Client: How does a nanobody cover a patch where greasy and aromatic side chains lie among acids and bases, when burying a charge without a partner is costly? My target is a bacterial DUF4258 domain-containing protein.

Target sequence: MNESCLSIKYTNHAIEFMAKRGITEEEVEFSILKGETIESYPEDKPFPSKLILTFVNGRPIHIVLARDEKSKKCFVVTAYEPTLDKFELNYKTRKRRL

Starting nanobody: EVQLAESGGGLVEPGGSLRLSCAASGRTSSIFYMGWGRQAPGKQRELVATIDRFGVTYYVDSVKGRFTISRDNAKNTVYLQMNSLKPEDTAVYYCNAASLWDLIEGPGSWGQGTQVTVSS

Computed backbone of the complex, before any changes:
């Protein structure tokens, strides 16, 4: 289980790109609850962030989520459908570029 | 603070190509994404292309297949290769950079703009 969010706020960036990519708030909130954290960025400011993978109706979805550890407020920074141009077949391992 | 310097705009015939560059300076280590917006006369500014720190790109539908955004992290520079230009692409193109902080609190940084004109 990923760390809980007392509230979820979508940045304007996230809202715009979710609309353009056909990703709904329901899918994102499912991903926050049930998804797998595949990368963590504890050094991110103002709050640490992480990359979450889930599958919704067979679609792989990546969410970048920032969390204020004190207030437990979460911020959806962006959401996208990963491609095999950048990721291995598991959608969580990045392809190495030479 | 982040300062943005655009270059590469100009006048080009339909079907031609231009390459825009945007160099970021100042507190660049926190930049989450860089990108380009454009504004034609009488229209609202629209986002054209972005690239984030993961290499994930976005393109507005009208430029897909014609424009390519790329990033040189060592130089804190983003490029927009614009091919097969159409008169509809005529606009002032603005570079944009945003940190994670900017995405949460807003607003990010925008450049001064560079004019792209596509006409016979």
């Amino acid at each position: 289980m990923n760390e809980s969010c007392l509230s979820i706020k979508y940045t304007n960036h996230a809202i715009e790109f979710m609309a353009k990519r056909g990703i709904t708030e329901e899918e994102v909130e499912f991903s926050i609850l049930k998804g797998e954290t595949i990368e963590s960025y504890p050094e991110d400011k103002p709050f640490p962030s992480k990359l979450i993978l889930t599958f919704v109706n067979g679609r792989p979805i990546h969410i970048v989520l920032a969390r204020d550890e004190k207030s437990k407020k979460c911020f959806v920074v962006t959401a996208y459908e990963p491609t095999l141009d950048k990721f291995e077949l598991n959608y969580k391992t990045r392809k190495r570029r030479l | 603070e982040v300062q943005l310097a655009e270059s590469g705009g100009g006048l080009v015939e339909p079907g031609g190509s231009l390459r825009l560059s945007c160099a970021a300076s100042g507190r660049t280590s926190s930049i989450f994404y860089m990108g380009w917006g454009r504004q034609a006369p009488g229209k609202q500014r629209e986002l054209v292309a972005t690239i984030d720190r993961f290499g994930v790109t976005y393109y507005v539908d009208s430029v897909k297949g014609r424009f390519t955004i790329s990033r040189d992290n060592a130089k804190n520079t983003v490029y927009l290769q614009m091919n097969s230009l159409k008169p509809e692409d005529t606009a002032v193109y603005y570079c944009n950079a945003a940190s994670l902080w900017d995405l949460i609190e807003g607003p990010g940084s925008w450049g001064q703009g560079t004019q792209v004109t596509v006409s016979s």

Consultant: It has to match both shape and charge. The starting binder lays CDR3 across target Pro46, Phe75 and Val77, and CDR1 against His13 and Thr78, while CDR2 stretches from acidic Asp44 to a target helix bearing Phe17, Lys20 and Arg21. Numbering is sequential along each chain and follows no antibody scheme. Every structure and outcome here, however plausible, is computed rather than measured.

Client: Binder Ile104 rests on target Pro46 and Phe75. Does Ile104→Arg favour or disfavour binding?

Consultant: It is predicted to disfavour binding relative to the starting design, our reference. No reliable pose emerges, but a charged group probably suits this nonpolar patch poorly.

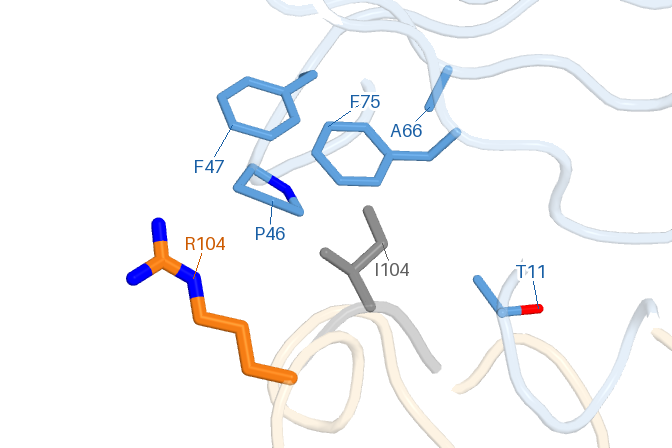
Ile104→Arg laid onto the earlier design's pose, with the old side chain gray, the new one orange, and target Pro46, Phe47 and Phe75 blue. The close-ups each come from a single predicted structure, whose polar contacts are dashed; the discussion ignores those that don't recur across predictions.

Client: Binder Val56 touches target Tyr80, Tyr58 meets target Phe17 and Lys20, and Leu100 meets target Asp44, Pro46 and Val77. Is Val56→Gly/Tyr58→Arg/Leu100→Arg likely to be harmful?

Consultant: Yes, it is predicted to be very harmful, and its placement is uncertain. Glycine removes packing surface, and binder Arg58 might repel target Lys20, but the blame cannot be divided among the edits.

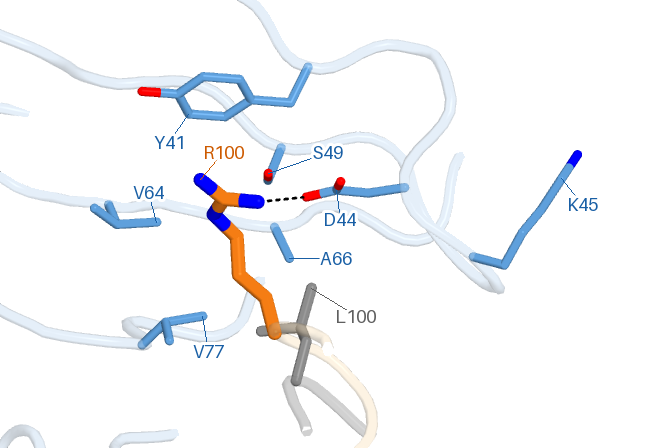
Leu100→Arg with target Tyr41, Asp44 and Val77.

Client: Binder Thr50 grazes target Phe17. Is Thr50→Ile/Leu100→Val, which also alters the contact with target Val77, an improvement over the reference?

Consultant: No, it's a predicted step backward, without a dependable pose. Valine may be too short to replace leucine, or isoleucine may fit poorly at binder position 50.

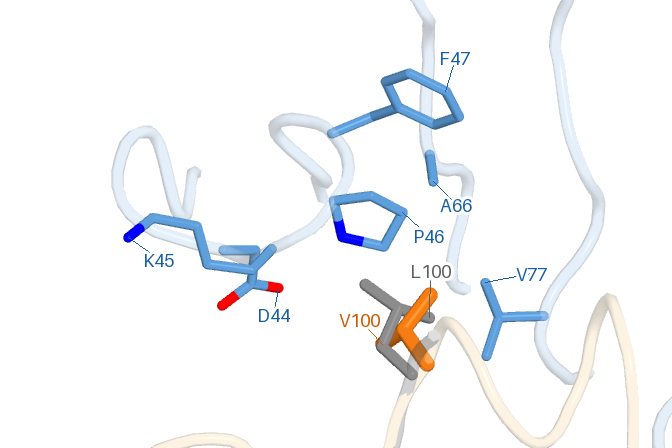
Leu100→Val with target Asp44, Pro46 and Val77.

Client: Binder Thr57 brushes target Arg21, and Leu100 adjoins target Asp44. Evaluate Thr57→Gln/Leu100→Arg.

Consultant: It probably underperforms the reference, and the modelled arrangement is unclear. A nearby acid may not repay putting arginine against nonpolar surface, although the glutamine could also be responsible.

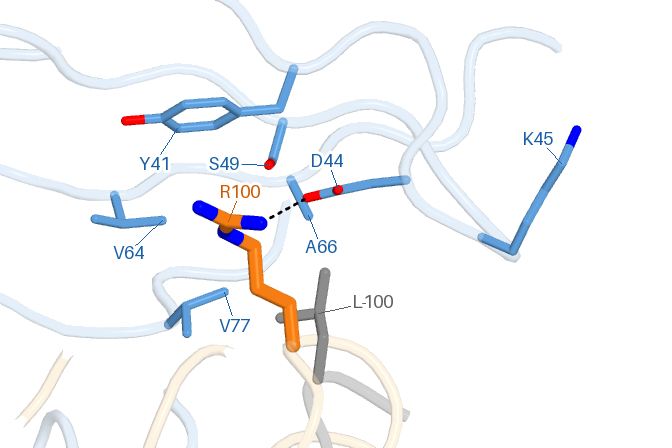
Leu100→Arg with target Asp44, Lys45 and Ser49.

Client: With Leu100→Ile alone, where leucine touches target Asp44, Pro46 and Val77, is binding tightened or loosened?

Consultant: Seemingly neither, by prediction, so the reference stays. Isoleucine keeps target Asp44 and Val77 but leaves Pro46. A hydrophobic side chain of equal size apparently serves about as well.

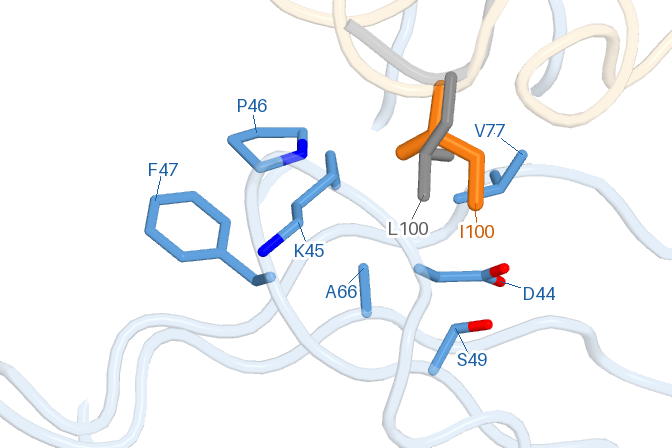
Leu100→Ile with target Asp44, Pro46 and Val77.

Client: Binder Phe32 lies on target Val77 and Thr78. Arg53 forms a salt bridge with target Asp44 and a hydrogen bond to Ser49, while Tyr58 covers target Phe17 and Lys20. Does Phe32→Trp/Arg53→Asp/Tyr58→Phe favour or disfavour binding?

Consultant: It disfavours binding in the prediction, which offers no trustworthy structure. Placing an acid opposite target Asp44 is a plausible cause, though either aromatic edit could contribute.

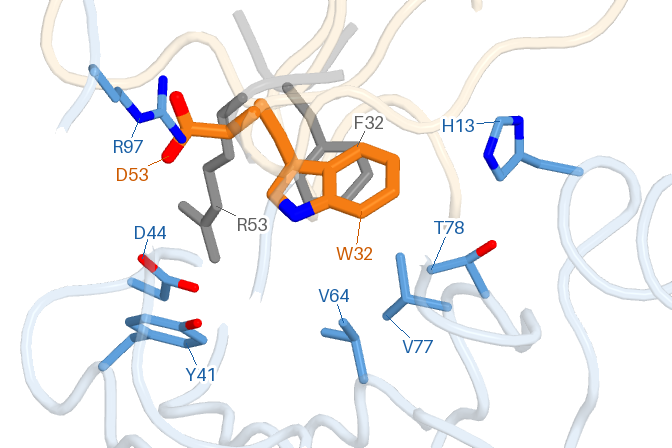
Phe32→Trp/Arg53→Asp with target Asp44, Val77 and Thr78.

Client: Is Leu100→Tyr, at the position between target Asp44, Pro46 and Val77, likely to be harmful?

Consultant: Yes, harm is expected. The pose is unresolved, but since isoleucine is tolerated, I infer that tyrosine's larger, rigid ring fits this space poorly.

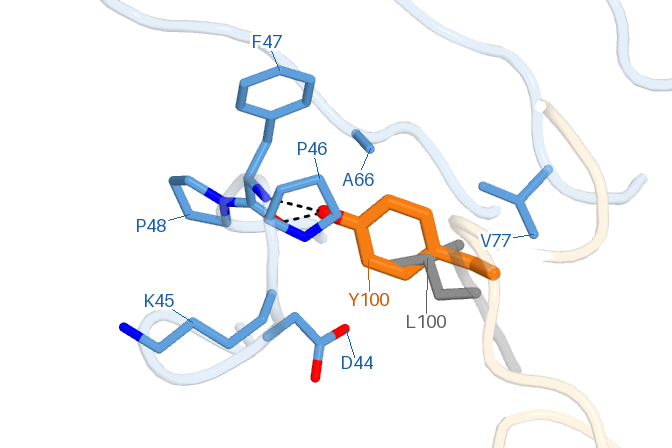
Leu100→Tyr with target Asp44, Pro46 and Phe47.

Client: Binder Leu103 leans on target His13. Is the Leu103→Ile variant an improvement?

Consultant: Yes, a large predicted improvement, and it becomes the reference. Ile103 keeps target His13 and adds Thr11 and Val77, while binder Leu100 picks up target Lys45. Leucine and isoleucine have the same atoms, so the gain probably comes from shape: branching nearer the backbone seems to fill this spot more snugly.

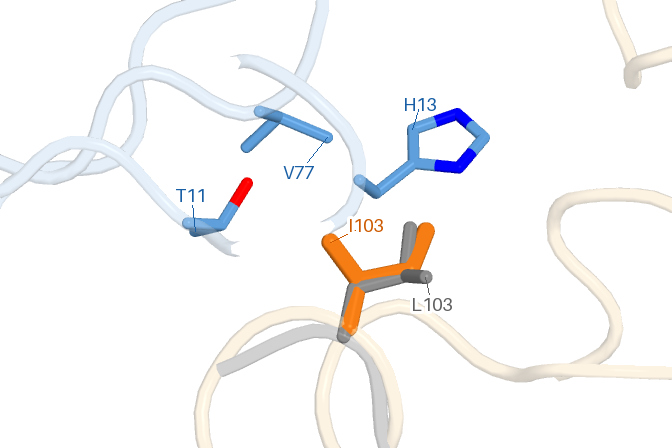
Leu103→Ile with target Thr11, His13 and Val77.

Client: Binder Thr57 skims target Arg21, Trp101 sits on target Pro46, and Ile104 now contacts target Pro46, Phe47 and Phe75. Evaluate Thr57→Ser/Trp101→Phe/Ile104→Gln.

Consultant: It is expected to underperform the reference badly, and no convincing pose appears. A polar glutamine on that nonpolar patch would echo the result for Ile104→Arg, but it is not isolated here.

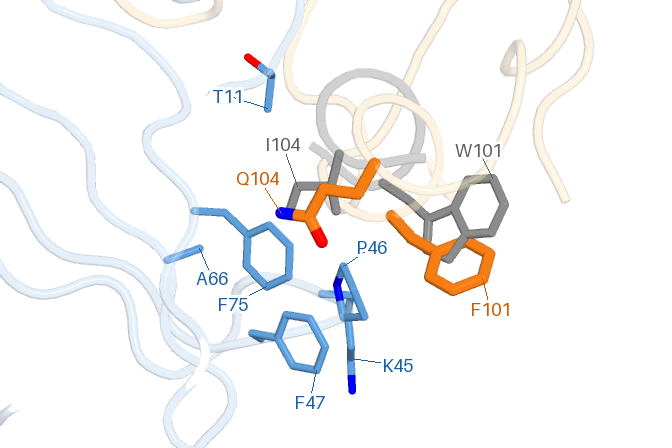
Trp101→Phe/Ile104→Gln with target Pro46, Phe47 and Phe75.

Client: Binder Tyr33 touches target His13, Phe54 touches target Tyr41 and Val64, and Ile103 spans target Thr11, His13 and Val77. With Tyr33→Thr/Phe54→Leu/Ile103→Val, is binding tightened or loosened?

Consultant: Greatly loosened, by the look of the prediction. The new contacts cannot be read with confidence. Every edit shrinks a side chain, so lost packing, perhaps around target His13, is a reasonable guess.

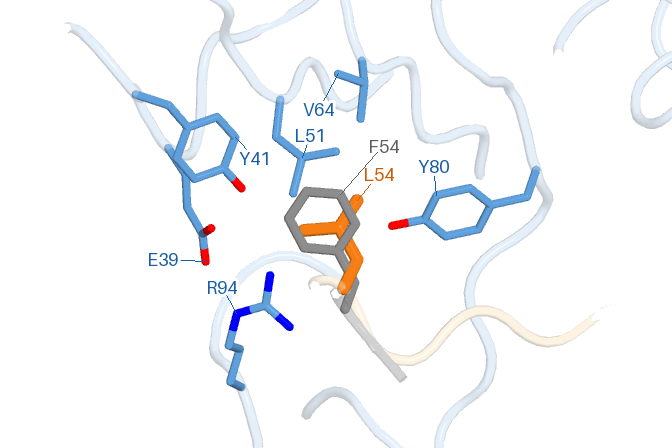
Phe54→Leu with target Tyr41, Val64 and Arg94.

Client: Binder Leu100 meets target Asp44, Lys45 and Val77, Trp101 meets target Pro46, and binder Glu105 has no steady partner. Does Leu100→Ile/Trp101→Ser/Glu105→Gln favour or disfavour binding?

Consultant: It disfavours binding, as modelled. Ile100 retains target Asp44 and Val77, but Ser101 only grazes target Lys45 and Pro46, and Gln105 hardly reaches that proline. Binder Arg53 also loses its hydrogen bond to target Ser49, and Ile104 loses target Phe47. Since Leu100→Ile alone looks neutral, suspicion falls on the small serine or the removed charge.

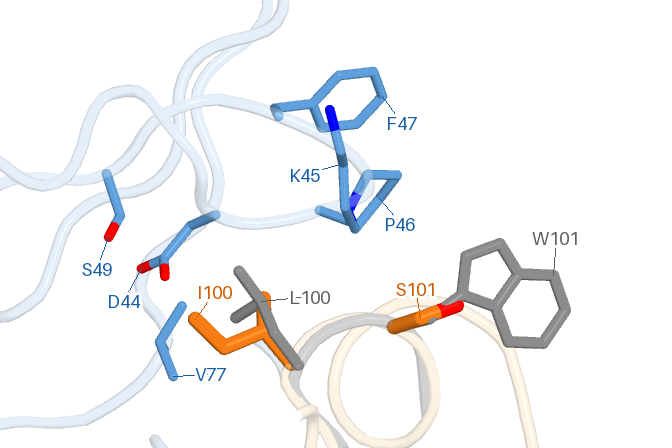
Leu100→Ile/Trp101→Ser with target Asp44, Lys45, Pro46 and Val77.

Client: Binder Thr57 just reaches target Arg21, and Tyr58 lies against target Phe17 and Lys20. Is Thr57→Ser/Tyr58→Leu likely to be harmful?

Consultant: No, it is predicted to be neutral, and the reference stands. Ser57 makes a backbone hydrogen bond to target Arg21, and Leu58 contacts target Phe17 and Arg21. However, binder Phe32 loses target Thr78, and Arg53 loses its bond to target Ser49. The gains and losses may cancel.

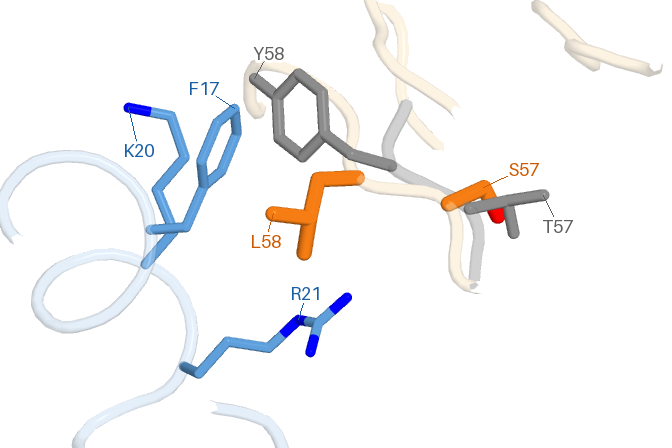
Thr57→Ser/Tyr58→Leu with target Phe17, Lys20 and Arg21.

Client: Binder Phe54 rests against target Tyr41 and Val64, and Trp101 against target Pro46. Is Phe54→Asn/Trp101→Arg an improvement?

Consultant: Yes, a computed improvement, and both edits enter the reference. Asn54 hydrogen-bonds to target Arg94 and Arg101 still lies on target Pro46, though binder Leu100 lets go of target Lys45. An amide may suit the polar surroundings of Arg94, while arginine's long stem may supply packing that serine cannot. Neither edit can claim the gain alone.

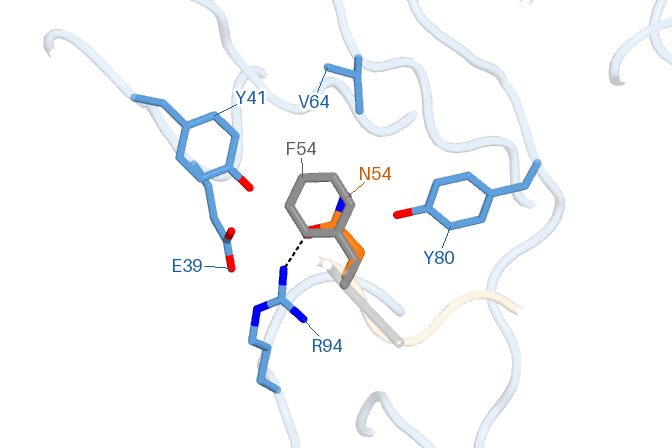
Phe54→Asn with target Tyr41, Tyr80 and Arg94.

Client: Binder Ser30 has no lasting contact with the target. Evaluate Ser30→Glu.

Consultant: It probably matches the reference and is not kept. The modelled glutamate finds no steady partner either, presumably staying in water.

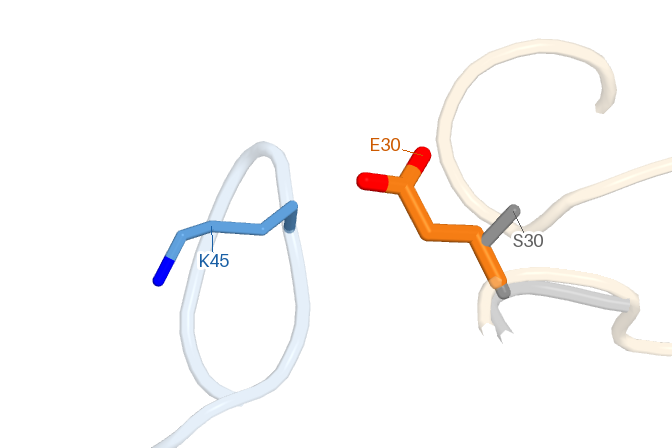
Ser30→Glu with target Lys45.

Client: Binder Thr50 lightly touches target Phe17. Arg53 now lies on target Tyr41 as well as bonding to Asp44 and Ser49. With Thr50→Ile/Arg53→Lys, is binding tightened or loosened?

Consultant: Loosened, going by the prediction. Ile50 settles against target Phe17, and Lys53 keeps the salt bridge to target Asp44 but loses Tyr41 and Ser49. Arginine's flat, branched tip probably offers more than charge, although Thr50→Ile also appears in an earlier losing variant and may share the blame.

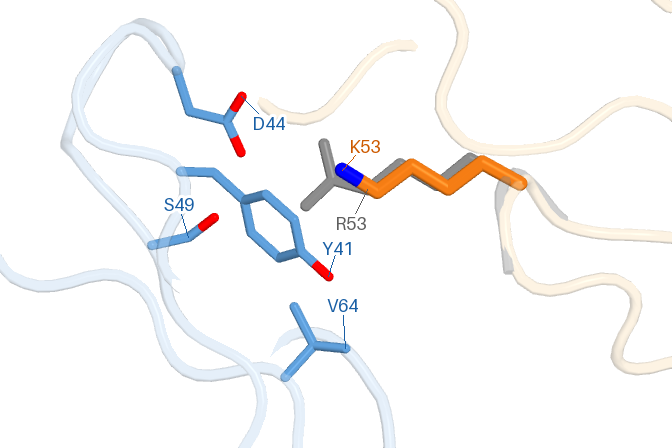
Arg53→Lys with target Tyr41, Asp44 and Ser49.

Client: Binder Tyr33 covers target His13, and Arg53 holds target Tyr41, Asp44 and Ser49. Does Tyr33→Arg/Arg53→Lys favour or disfavour binding?

Consultant: It is predicted to disfavour binding strongly, leaving no credible pose. The drop exceeds that of the other Lys53 variant, which suggests that the ring against target His13 matters too.

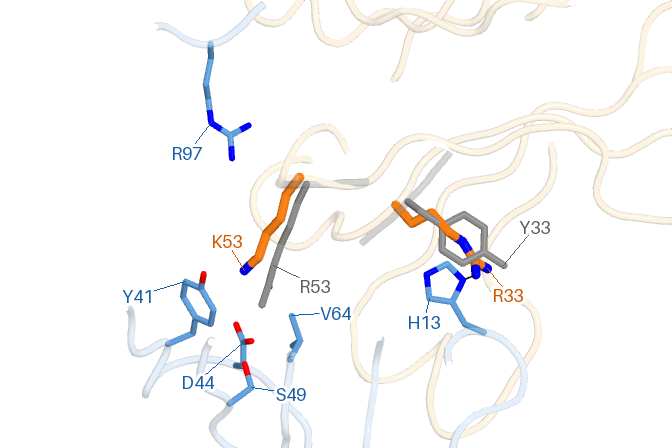
Tyr33→Arg/Arg53→Lys with target His13, Tyr41 and Asp44.

Client: Binder Gly55 makes only glancing contact with target Lys86. Is Gly55→Ile likely to be harmful?

Consultant: No, it is expected to be neutral, so glycine stays. Isoleucine rests against target Lys86, but contact with a flexible lysine may be worth little.

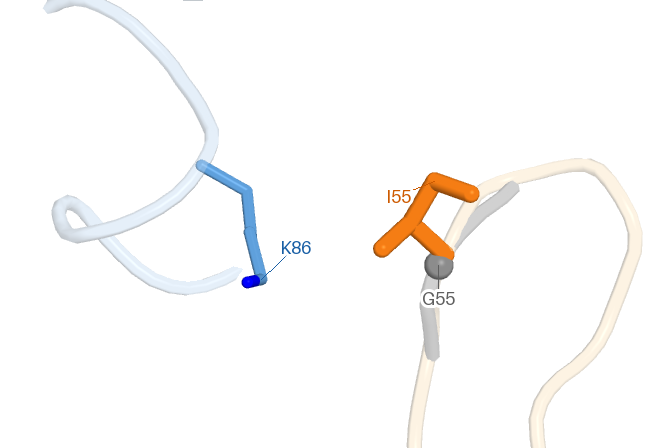
Gly55→Ile with target Lys86.

Client: Binder Ser30 remains unpartnered, Tyr58 lies on target Phe17 and Lys20, and Leu100 on target Asp44 and Val77. Is Ser30→Glu/Tyr58→Asp/Leu100→Ile an improvement?

Consultant: Yes, a predicted improvement, and it becomes the reference. Asp58 keeps tyrosine's partners and adds salt bridges to target Lys20 and Arg21. Binder Thr57 and Tyr59 gain backbone hydrogen bonds to target Arg21 and Lys20 respectively, though binder Leu47 loses target Phe17. Glu30 merely brushes target Lys45, and Ile100 keeps leucine's contacts. Charge pairing by Asp58 is the likeliest explanation, since the other edits look neutral singly, but no variant tests it alone.

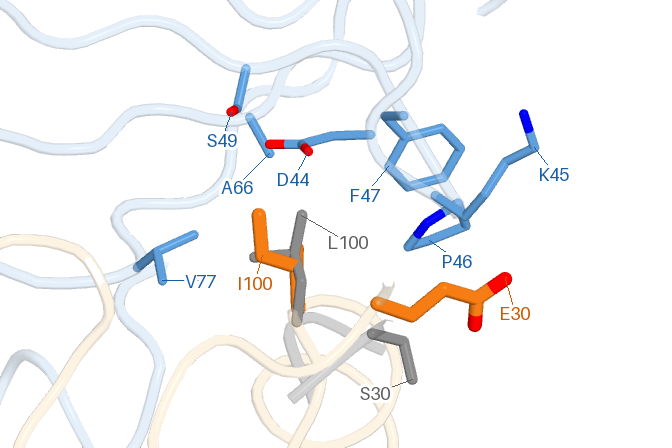
Ser30→Glu/Leu100→Ile with target Asp44, Lys45 and Val77.

Client: Binder Arg53 engages target Tyr41, Asp44 and Ser49, Gly55 skims target Lys86, and Ile104 sits on target Pro46, Phe47 and Phe75. Evaluate Arg53→Gly/Gly55→Asp/Ile104→Tyr.

Consultant: It is expected to fall far short of the reference, and its pose is uncertain. Glycine cannot make arginine's side-chain bonds, and tyrosine may crowd the nonpolar patch, but the individual costs are unknown.

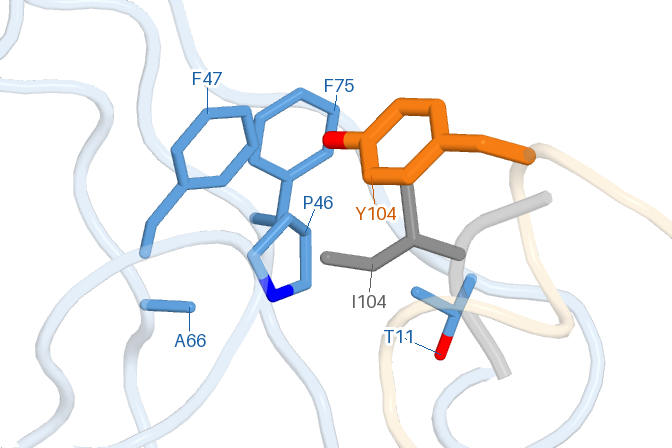
Ile104→Tyr laid onto the earlier design's pose, with target Pro46, Phe47 and Phe75.

Client: Which design comes out best overall?

Consultant: The one carrying Ser30→Glu/Phe54→Asn/Tyr58→Asp/Leu100→Ile/Trp101→Arg/Leu103→Ile. It is predicted to bind far better than the start, with a confidently modelled interface.

Final sequence: EVQLAESGGGLVEPGGSLRLSCAASGRTSEIFYMGWGRQAPGKQRELVATIDRNGVTDYVDSVKGRFTISRDNAKNTVYLQMNSLKPEDTAVYYCNAASIRDIIEGPGSWGQGTQVTVSS

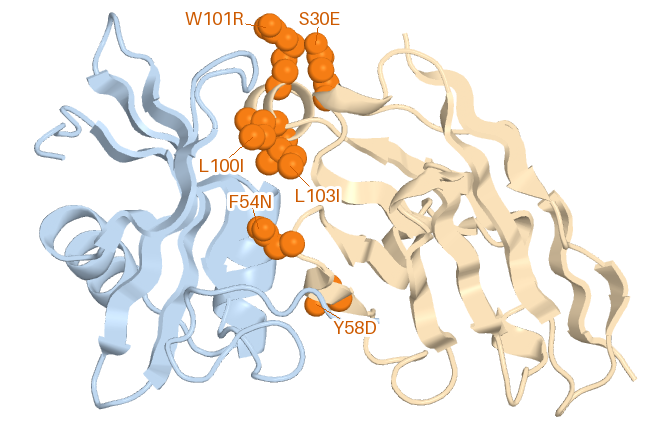
The whole final complex, with the target pale blue, the binder pale orange, and side chains that differ from the start as orange spheres.

Client: What does this target want from a binder?

Consultant: The predictions favour closely fitted aliphatic side chains in CDR3. The clearest case is Ile103 against target Thr11, His13 and Val77. Alongside it, they favour Ile104 on target Pro46, Phe47 and Phe75, and leucine or isoleucine at binder position 100. Position 101 seems to need enough reach to cover target Pro46. In CDR1, the best design keeps aromatic Phe32 on target Val64, Val77 and Thr78, and Tyr33 on target His13.

In CDR2, they favour matched polar groups: Arg53 for target Asp44 and Ser49, Asn54 for target Tyr80 and Arg94, and Asp58 for target Lys20 and Arg21. These preferences rest on combined edits, so they are less certain.

They argue against arginine at binder position 104 and tyrosine at 100, and more tentatively against arginine at 100, other polar or bulky residues at 104, or replacing Tyr33 or Arg53. Adding charge at position 30 or bulk at 55 brings no predicted benefit by itself.